# Editing an antibody against an actinomycete acyl carrier protein

A lone tryptophan sits on a helix of this acyl carrier protein from Actinomycetes, surrounded by acidic side chains and smaller hydrophobic ones. The binder facing it is an antibody Fv. Every structure and binding outcome here is a computed prediction, and none comes from an assay.

Target: MYDQIKHLLVSAFHVDVAEVAPEASLEDLGLDSLDIVELAWALETELRVRITDDELAELQQVSAIVQLAQERAANVV

Starting design: VH: QVQLVESGGGVVQPGGSLRLSCAASGFTFSNSAMHWVRQVPGKGLEWVAIIGRNGGLKYYADSVQGRFTISRDNSKKTLFLRMNSLRAEDTAVYYCAKFDSGYKVIDYWGQGTLVTVSS VL: DIQMTQSPSTLSASVGDRVTITCRASQGIDDYFAWYQQKPGKAPKLLIYKASNLWSGVPSRFSGSGSGTEFTLTITSLQPEDFATYYCQQNLFKPTFGQGTKVEIK

Numbering is sequential along each chain. Binder residues are marked VH or VL, and unmarked residues are the target's. Each candidate is built on and compared with the reference, the best design so far.

At the start, VH Ala33, VH Ile50, VH Tyr59 and VH Phe99 surround Trp41. VH Arg53 forms salt bridges with Asp32 and Asp35, and VH Lys104 with Asp53 and Asp54.

## VL I29V

What follows from shortening this CDR-L1 isoleucine to valine?

Prediction: The modelled interface is about the same, and the reference stays. Neither side chain makes steady contact with the target.

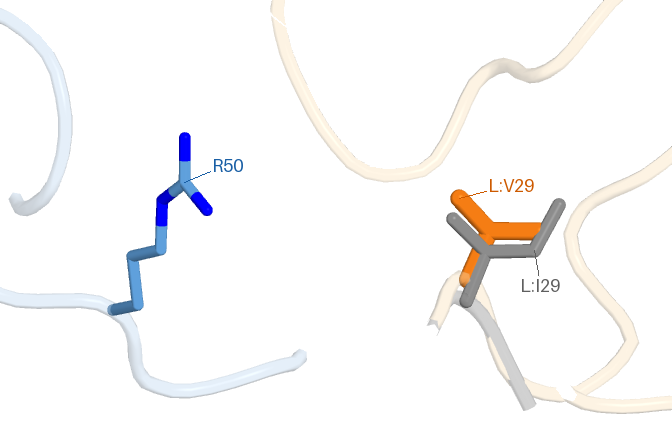
VL I29V is shown with Arg50, with the old side chain gray, the new one orange and target residues blue. Here and below, any dashes link polar atoms that lie close in one sampled model; the text follows the consensus of the predictions, so the two can differ.

## VH L57Y

How does tyrosine fare in place of this CDR-H2 leucine?

Prediction: Predicted affinity falls, and the edit is dropped. The leucine rests against Ala12, Phe13, Glu38 and Ala42. Tyrosine lies against Trp41, Ala42 and Thr45, and its hydrogen bond to Thr45 apparently cannot repay the lost packing.

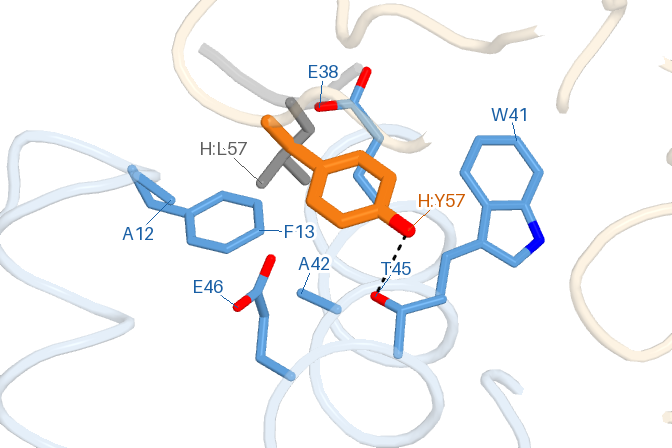
VH L57Y is shown with Ala12, Phe13, Trp41 and Thr45.

## VH R53L

What if this CDR-H2 arginine becomes leucine?

Prediction: The modelled interface deteriorates sharply, and no reliable pose emerges. Leucine cannot form arginine's salt bridges with Asp32 and Asp35, which suggests that they anchor the loop. The reference stands.

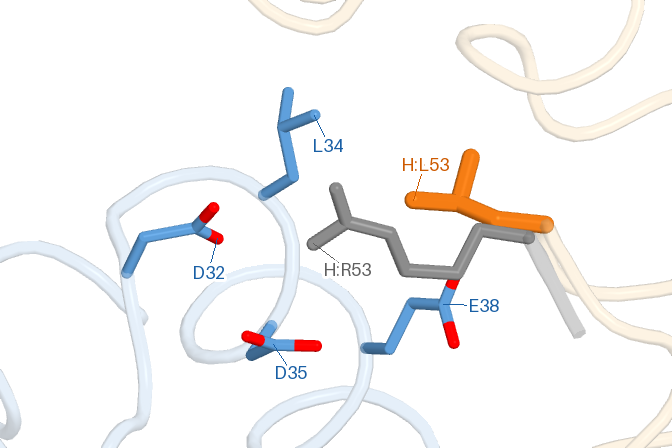
VH R53L is shown with Asp32, Leu34, Asp35 and Glu38.

## VH A33I + R53K + L57Y + Y59N

How do these CDR-H1 and CDR-H2 edits fare together?

Prediction: Predicted affinity falls, so none is kept. VH Lys53 preserves the salt bridges, and VH Ile33 adds packing on Leu34, Val37 and Glu38. However, VH Tyr57 leaves Ala12 and Phe13, while VH Asn59 bonds to Thr45 instead of Glu46. The tyrosine is unfavorable alone, but the others' shares are unknown.

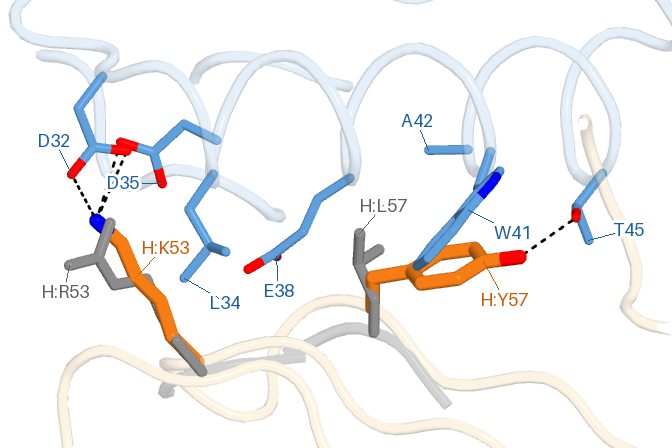
VH L57Y and R53K are shown with Asp32, Asp35, Trp41 and Thr45.

## VH R53T + N54S + L57Y + VL F93Q

What comes of placing neutral polar groups across CDR-H2 and CDR-L3?

Prediction: Predicted affinity falls steeply, and the candidate is discarded. With no dependable pose, its contacts cannot be read. Losing the charge at VH 53 is again a plausible cause, though it is not isolated here.

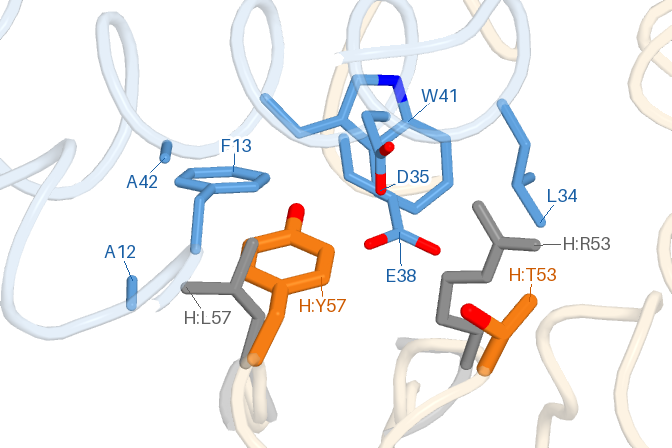
VH L57Y and R53T are shown with Ala12, Phe13, Asp35 and Trp41.

## VH N54R

What does arginine do in place of this CDR-H2 asparagine?

Prediction: The modelled interface improves, making this the reference. Asparagine only grazes Ala12 and His14, whereas arginine lies against Phe13 and forms a salt bridge with Asp35. Its long, positively tipped side chain seems suited to a spot where an aromatic ring adjoins an acid.

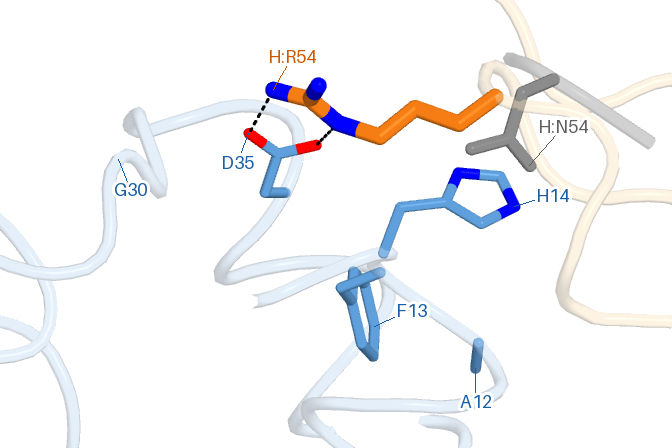
VH N54R is shown with Ala12, Phe13, His14 and Asp35.

## VH G56A

What does adding a methyl group to this CDR-H2 glycine do?

Prediction: Predicted affinity holds about level, and the reference is unchanged. Glycine skims Ser11, Ala12 and His14, while alanine settles against Ala12. Contacts elsewhere are both gained and lost, perhaps cancelling out.

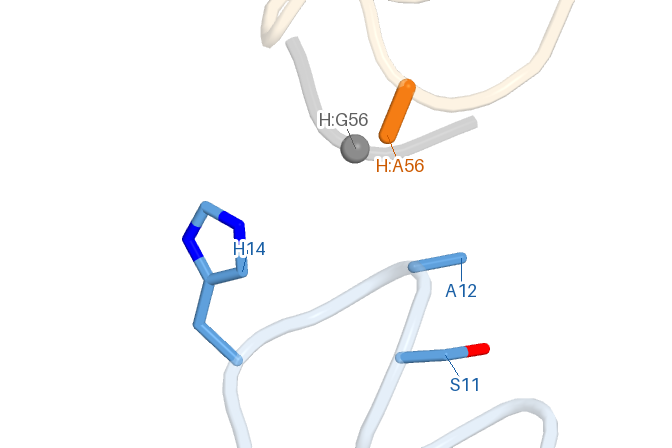
VH G56A is shown with Ser11, Ala12 and His14.

## VH G56A + F99Y + VL N53S + L92P

How does that alanine fare alongside edits in CDR-H3, CDR-L2 and CDR-L3?

Prediction: Predicted affinity rises, and all four edits enter the reference. VH Tyr99 trades phenylalanine's Val37 contact for a hydrogen bond to Trp41. VL Pro92 also meets Trp41, whereas the leucine lies against Glu44 and Arg50. VH Ala56 touches Ala12 and His14, and VL 53 has no steady contact before or after. Closer engagement of the tryptophan may explain the gain, but this candidate singles out no edit.

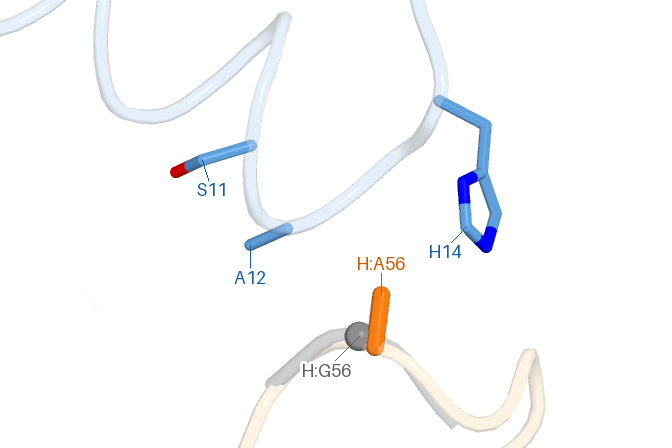
VH G56A is shown with Ser11, Ala12 and His14.

## VH Y59W

What happens when this CDR-H2 tyrosine grows to tryptophan?

Prediction: There is little change in predicted affinity, so tyrosine stays. The larger ring covers Trp41, Ala42 and Thr45 rather than Thr45 and Glu46. Both residues hydrogen-bond to Glu46, which may be why they perform alike.

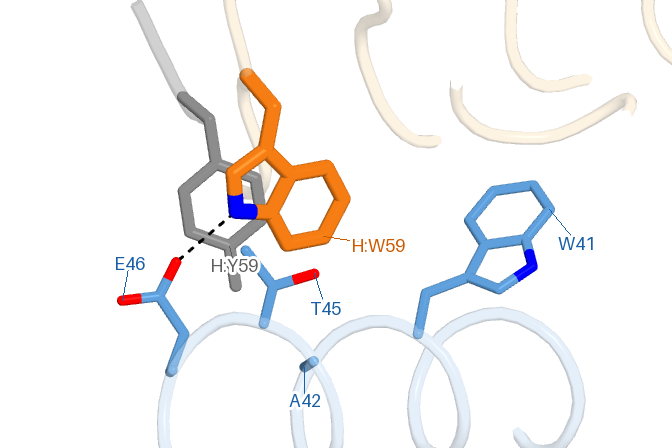
VH Y59W is shown with Trp41, Ala42, Thr45 and Glu46.

## VH Y59R + Y99G + VL D30F + P92L

What results from replacing two VH tyrosines while editing CDR-L1 and CDR-L3?

Prediction: The modelled interface deteriorates greatly, and nothing carries forward. The pose shifts, with VH Arg59 bonding to Thr45 rather than Glu46. VH Gly99 and VL Leu92 give up their positions' contacts with Trp41. VL Phe30 removes a negative charge near Glu44 but only brushes Thr52. Several of these changes could contribute.

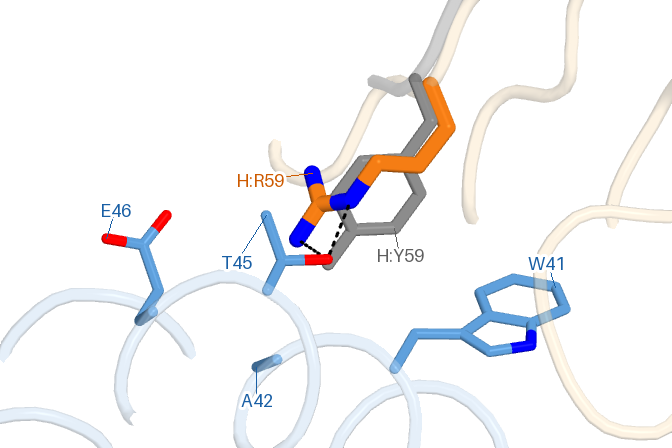
VH Y59R is shown with Trp41, Thr45 and Glu46, with the old binder laid onto the new pose.

## VH Y59T

How does threonine compare with tyrosine at this CDR-H2 position?

Prediction: Predicted affinity falls, leaving the reference in place. Threonine scarcely reaches Trp41 and Thr45 and loses the Glu46 hydrogen bond. It has a hydroxyl too, but probably on too short a side chain.

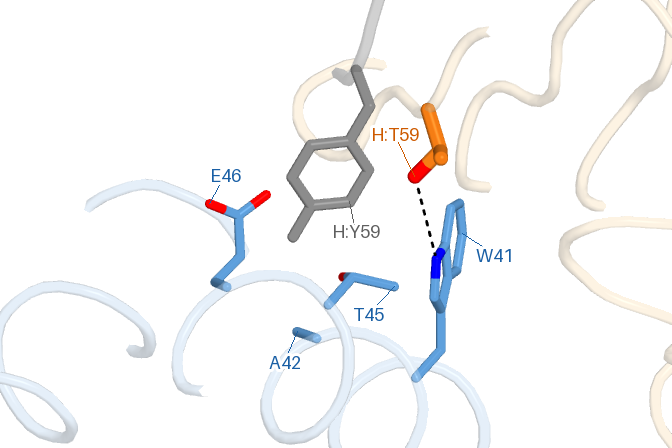
VH Y59T is shown with Trp41, Ala42, Thr45 and Glu46.

## VH R54K + L57I + VL N91G + F93M

What do these paired edits in CDR-H2 and CDR-L3 bring?

Prediction: The modelled interface deteriorates, and the set is dropped. VH Lys54 keeps the Asp35 salt bridge but not the packing there, and VH Ile57 exchanges Ala42 for Phe13 and Glu38. VL Met93 still meets Trp41, while VL Gly91 loses a faint touch on it. These modest differences do not clearly explain the result.

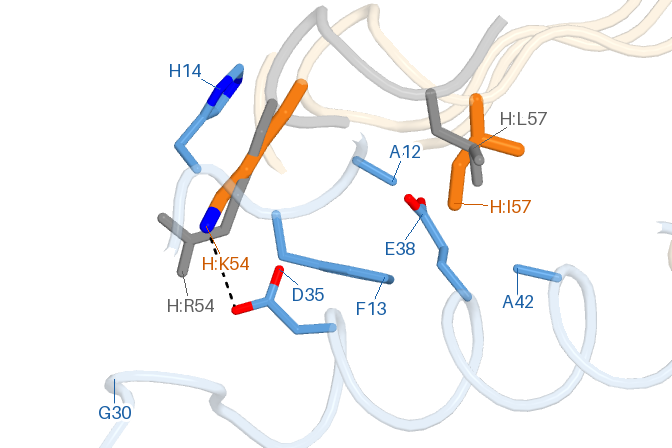
VH L57I and R54K are shown with Ala12, Phe13, Asp35 and Glu38.

## VH G52N

What if this CDR-H2 glycine gains an amide side chain?

Prediction: Predicted affinity falls, so glycine remains. Asparagine turns a marginal contact with Glu38 into packing and a hydrogen bond, so contacts do not explain the loss. Loop strain or the cost of burying polar groups might.

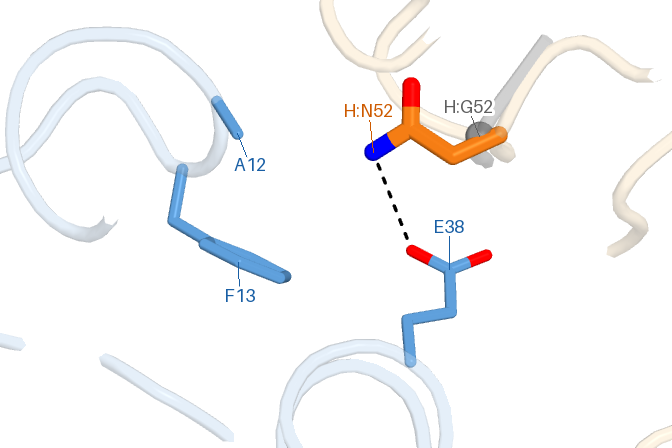
VH G52N is shown with Ala12, Phe13 and Glu38.

## VH L57F

How does an aromatic ring without a hydroxyl fare at this CDR-H2 position?

Prediction: A large fall in predicted affinity rules it out. Like tyrosine, phenylalanine leaves Ala12 for Trp41 and Thr45. VH Tyr59 also loses its hold on Glu46, suggesting that the new ring crowds its neighbor.

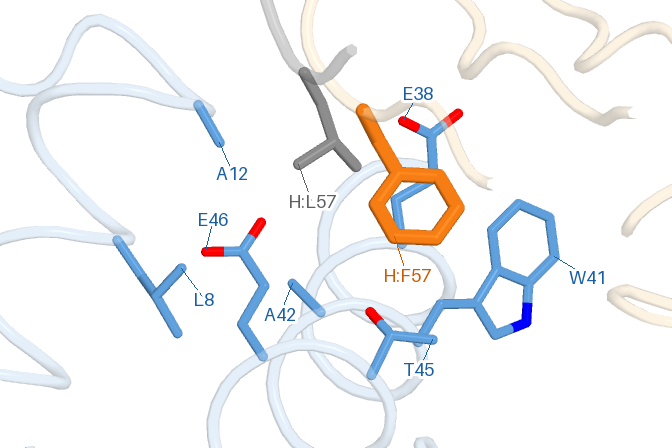
VH L57F is shown with Ala12, Trp41, Ala42, Thr45 and Glu46.

## VL P92L

What happens when this CDR-L3 proline alone returns to leucine?

Prediction: The modelled interface deteriorates markedly, and proline is retained. Proline sits against Trp41, whereas leucine only skirts Trp41, Arg50 and Thr52. This isolates proline as important in the reference, perhaps because its compact ring both fits the tryptophan and stiffens the loop.

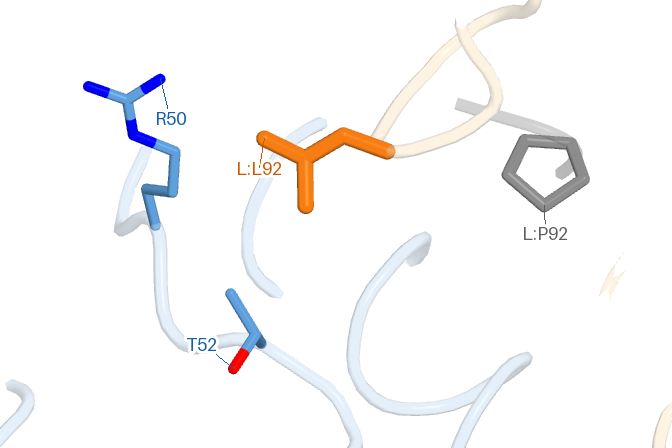
VL P92L is shown with Arg50 and Thr52, with the old binder laid onto the new pose.

## VH S101H

What does histidine do in place of this CDR-H3 serine?

Prediction: Predicted affinity rises, and this candidate becomes the reference. Serine touches only Val37, while histidine spans Leu34, Val37 and Glu38 and hydrogen-bonds to Glu38. A polar ring appears to suit this partly hydrophobic, partly acidic stretch of helix. Elsewhere, VL Lys94 gains a hydrogen bond to Thr45.

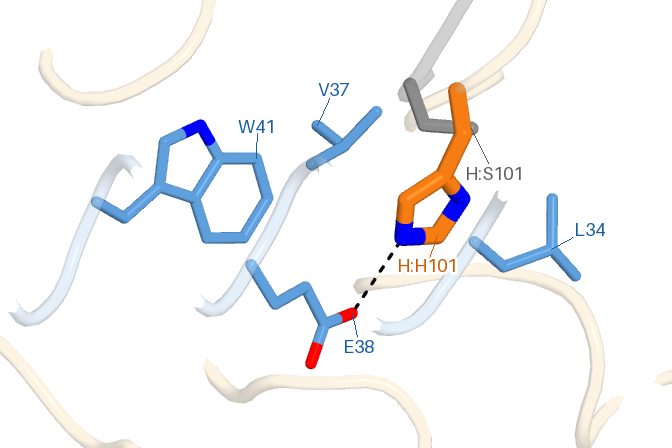
VH S101H is shown with Leu34, Val37, Glu38 and Trp41.

## VH N31A

What follows from trimming this CDR-H1 asparagine to alanine?

Prediction: Predicted affinity is essentially unchanged, and asparagine stays. Its packing against Leu34 dwindles to a light touch with alanine, so that contact seems dispensable.

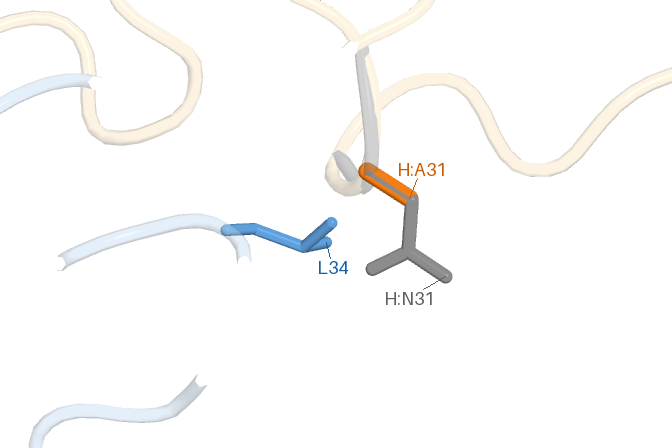
VH N31A is shown with Leu34.

## VH N54R + G56A + F99Y + S101H + VL N53S + L92P

These edits make up the best design overall. Its interface is modelled with confidence, and its predicted affinity is far above that of the start.

Final design: VH: QVQLVESGGGVVQPGGSLRLSCAASGFTFSNSAMHWVRQVPGKGLEWVAIIGRRGALKYYADSVQGRFTISRDNSKKTLFLRMNSLRAEDTAVYYCAKYDHGYKVIDYWGQGTLVTVSS VL: DIQMTQSPSTLSASVGDRVTITCRASQGIDDYFAWYQQKPGKAPKLLIYKASSLWSGVPSRFSGSGSGTEFTLTITSLQPEDFATYYCQQNPFKPTFGQGTKVEIK

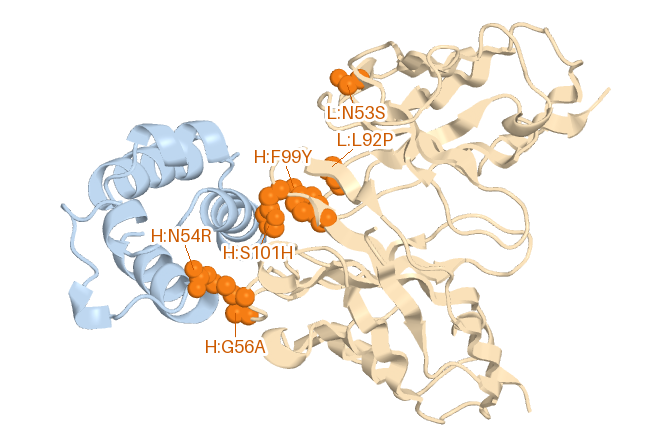
The whole final complex is shown with the target pale blue, the binder pale orange and side chains that differ from the start as orange spheres.

## What this target wants

The predictions favor enclosing Trp41 with nonpolar and aromatic side chains: VH Ala33, VH Ile50, VH Tyr99, VL Phe93 and the compact VL Pro92. They favor long, positive side chains at VH 53 and VH 54 for the Asp32 and Asp35 patch, while VH Lys104 pairs with Asp53. Along the helix, they prefer histidine at VH 101 facing Glu38, leucine at VH 57 between Ala12 and Ala42, and an aromatic hydrogen-bond donor at VH 59 that reaches Glu46.

They disfavor removing the charge at VH 53, placing an aromatic ring at VH 57, shortening VH 59, putting asparagine at VH 52 and returning VL 92 to leucine.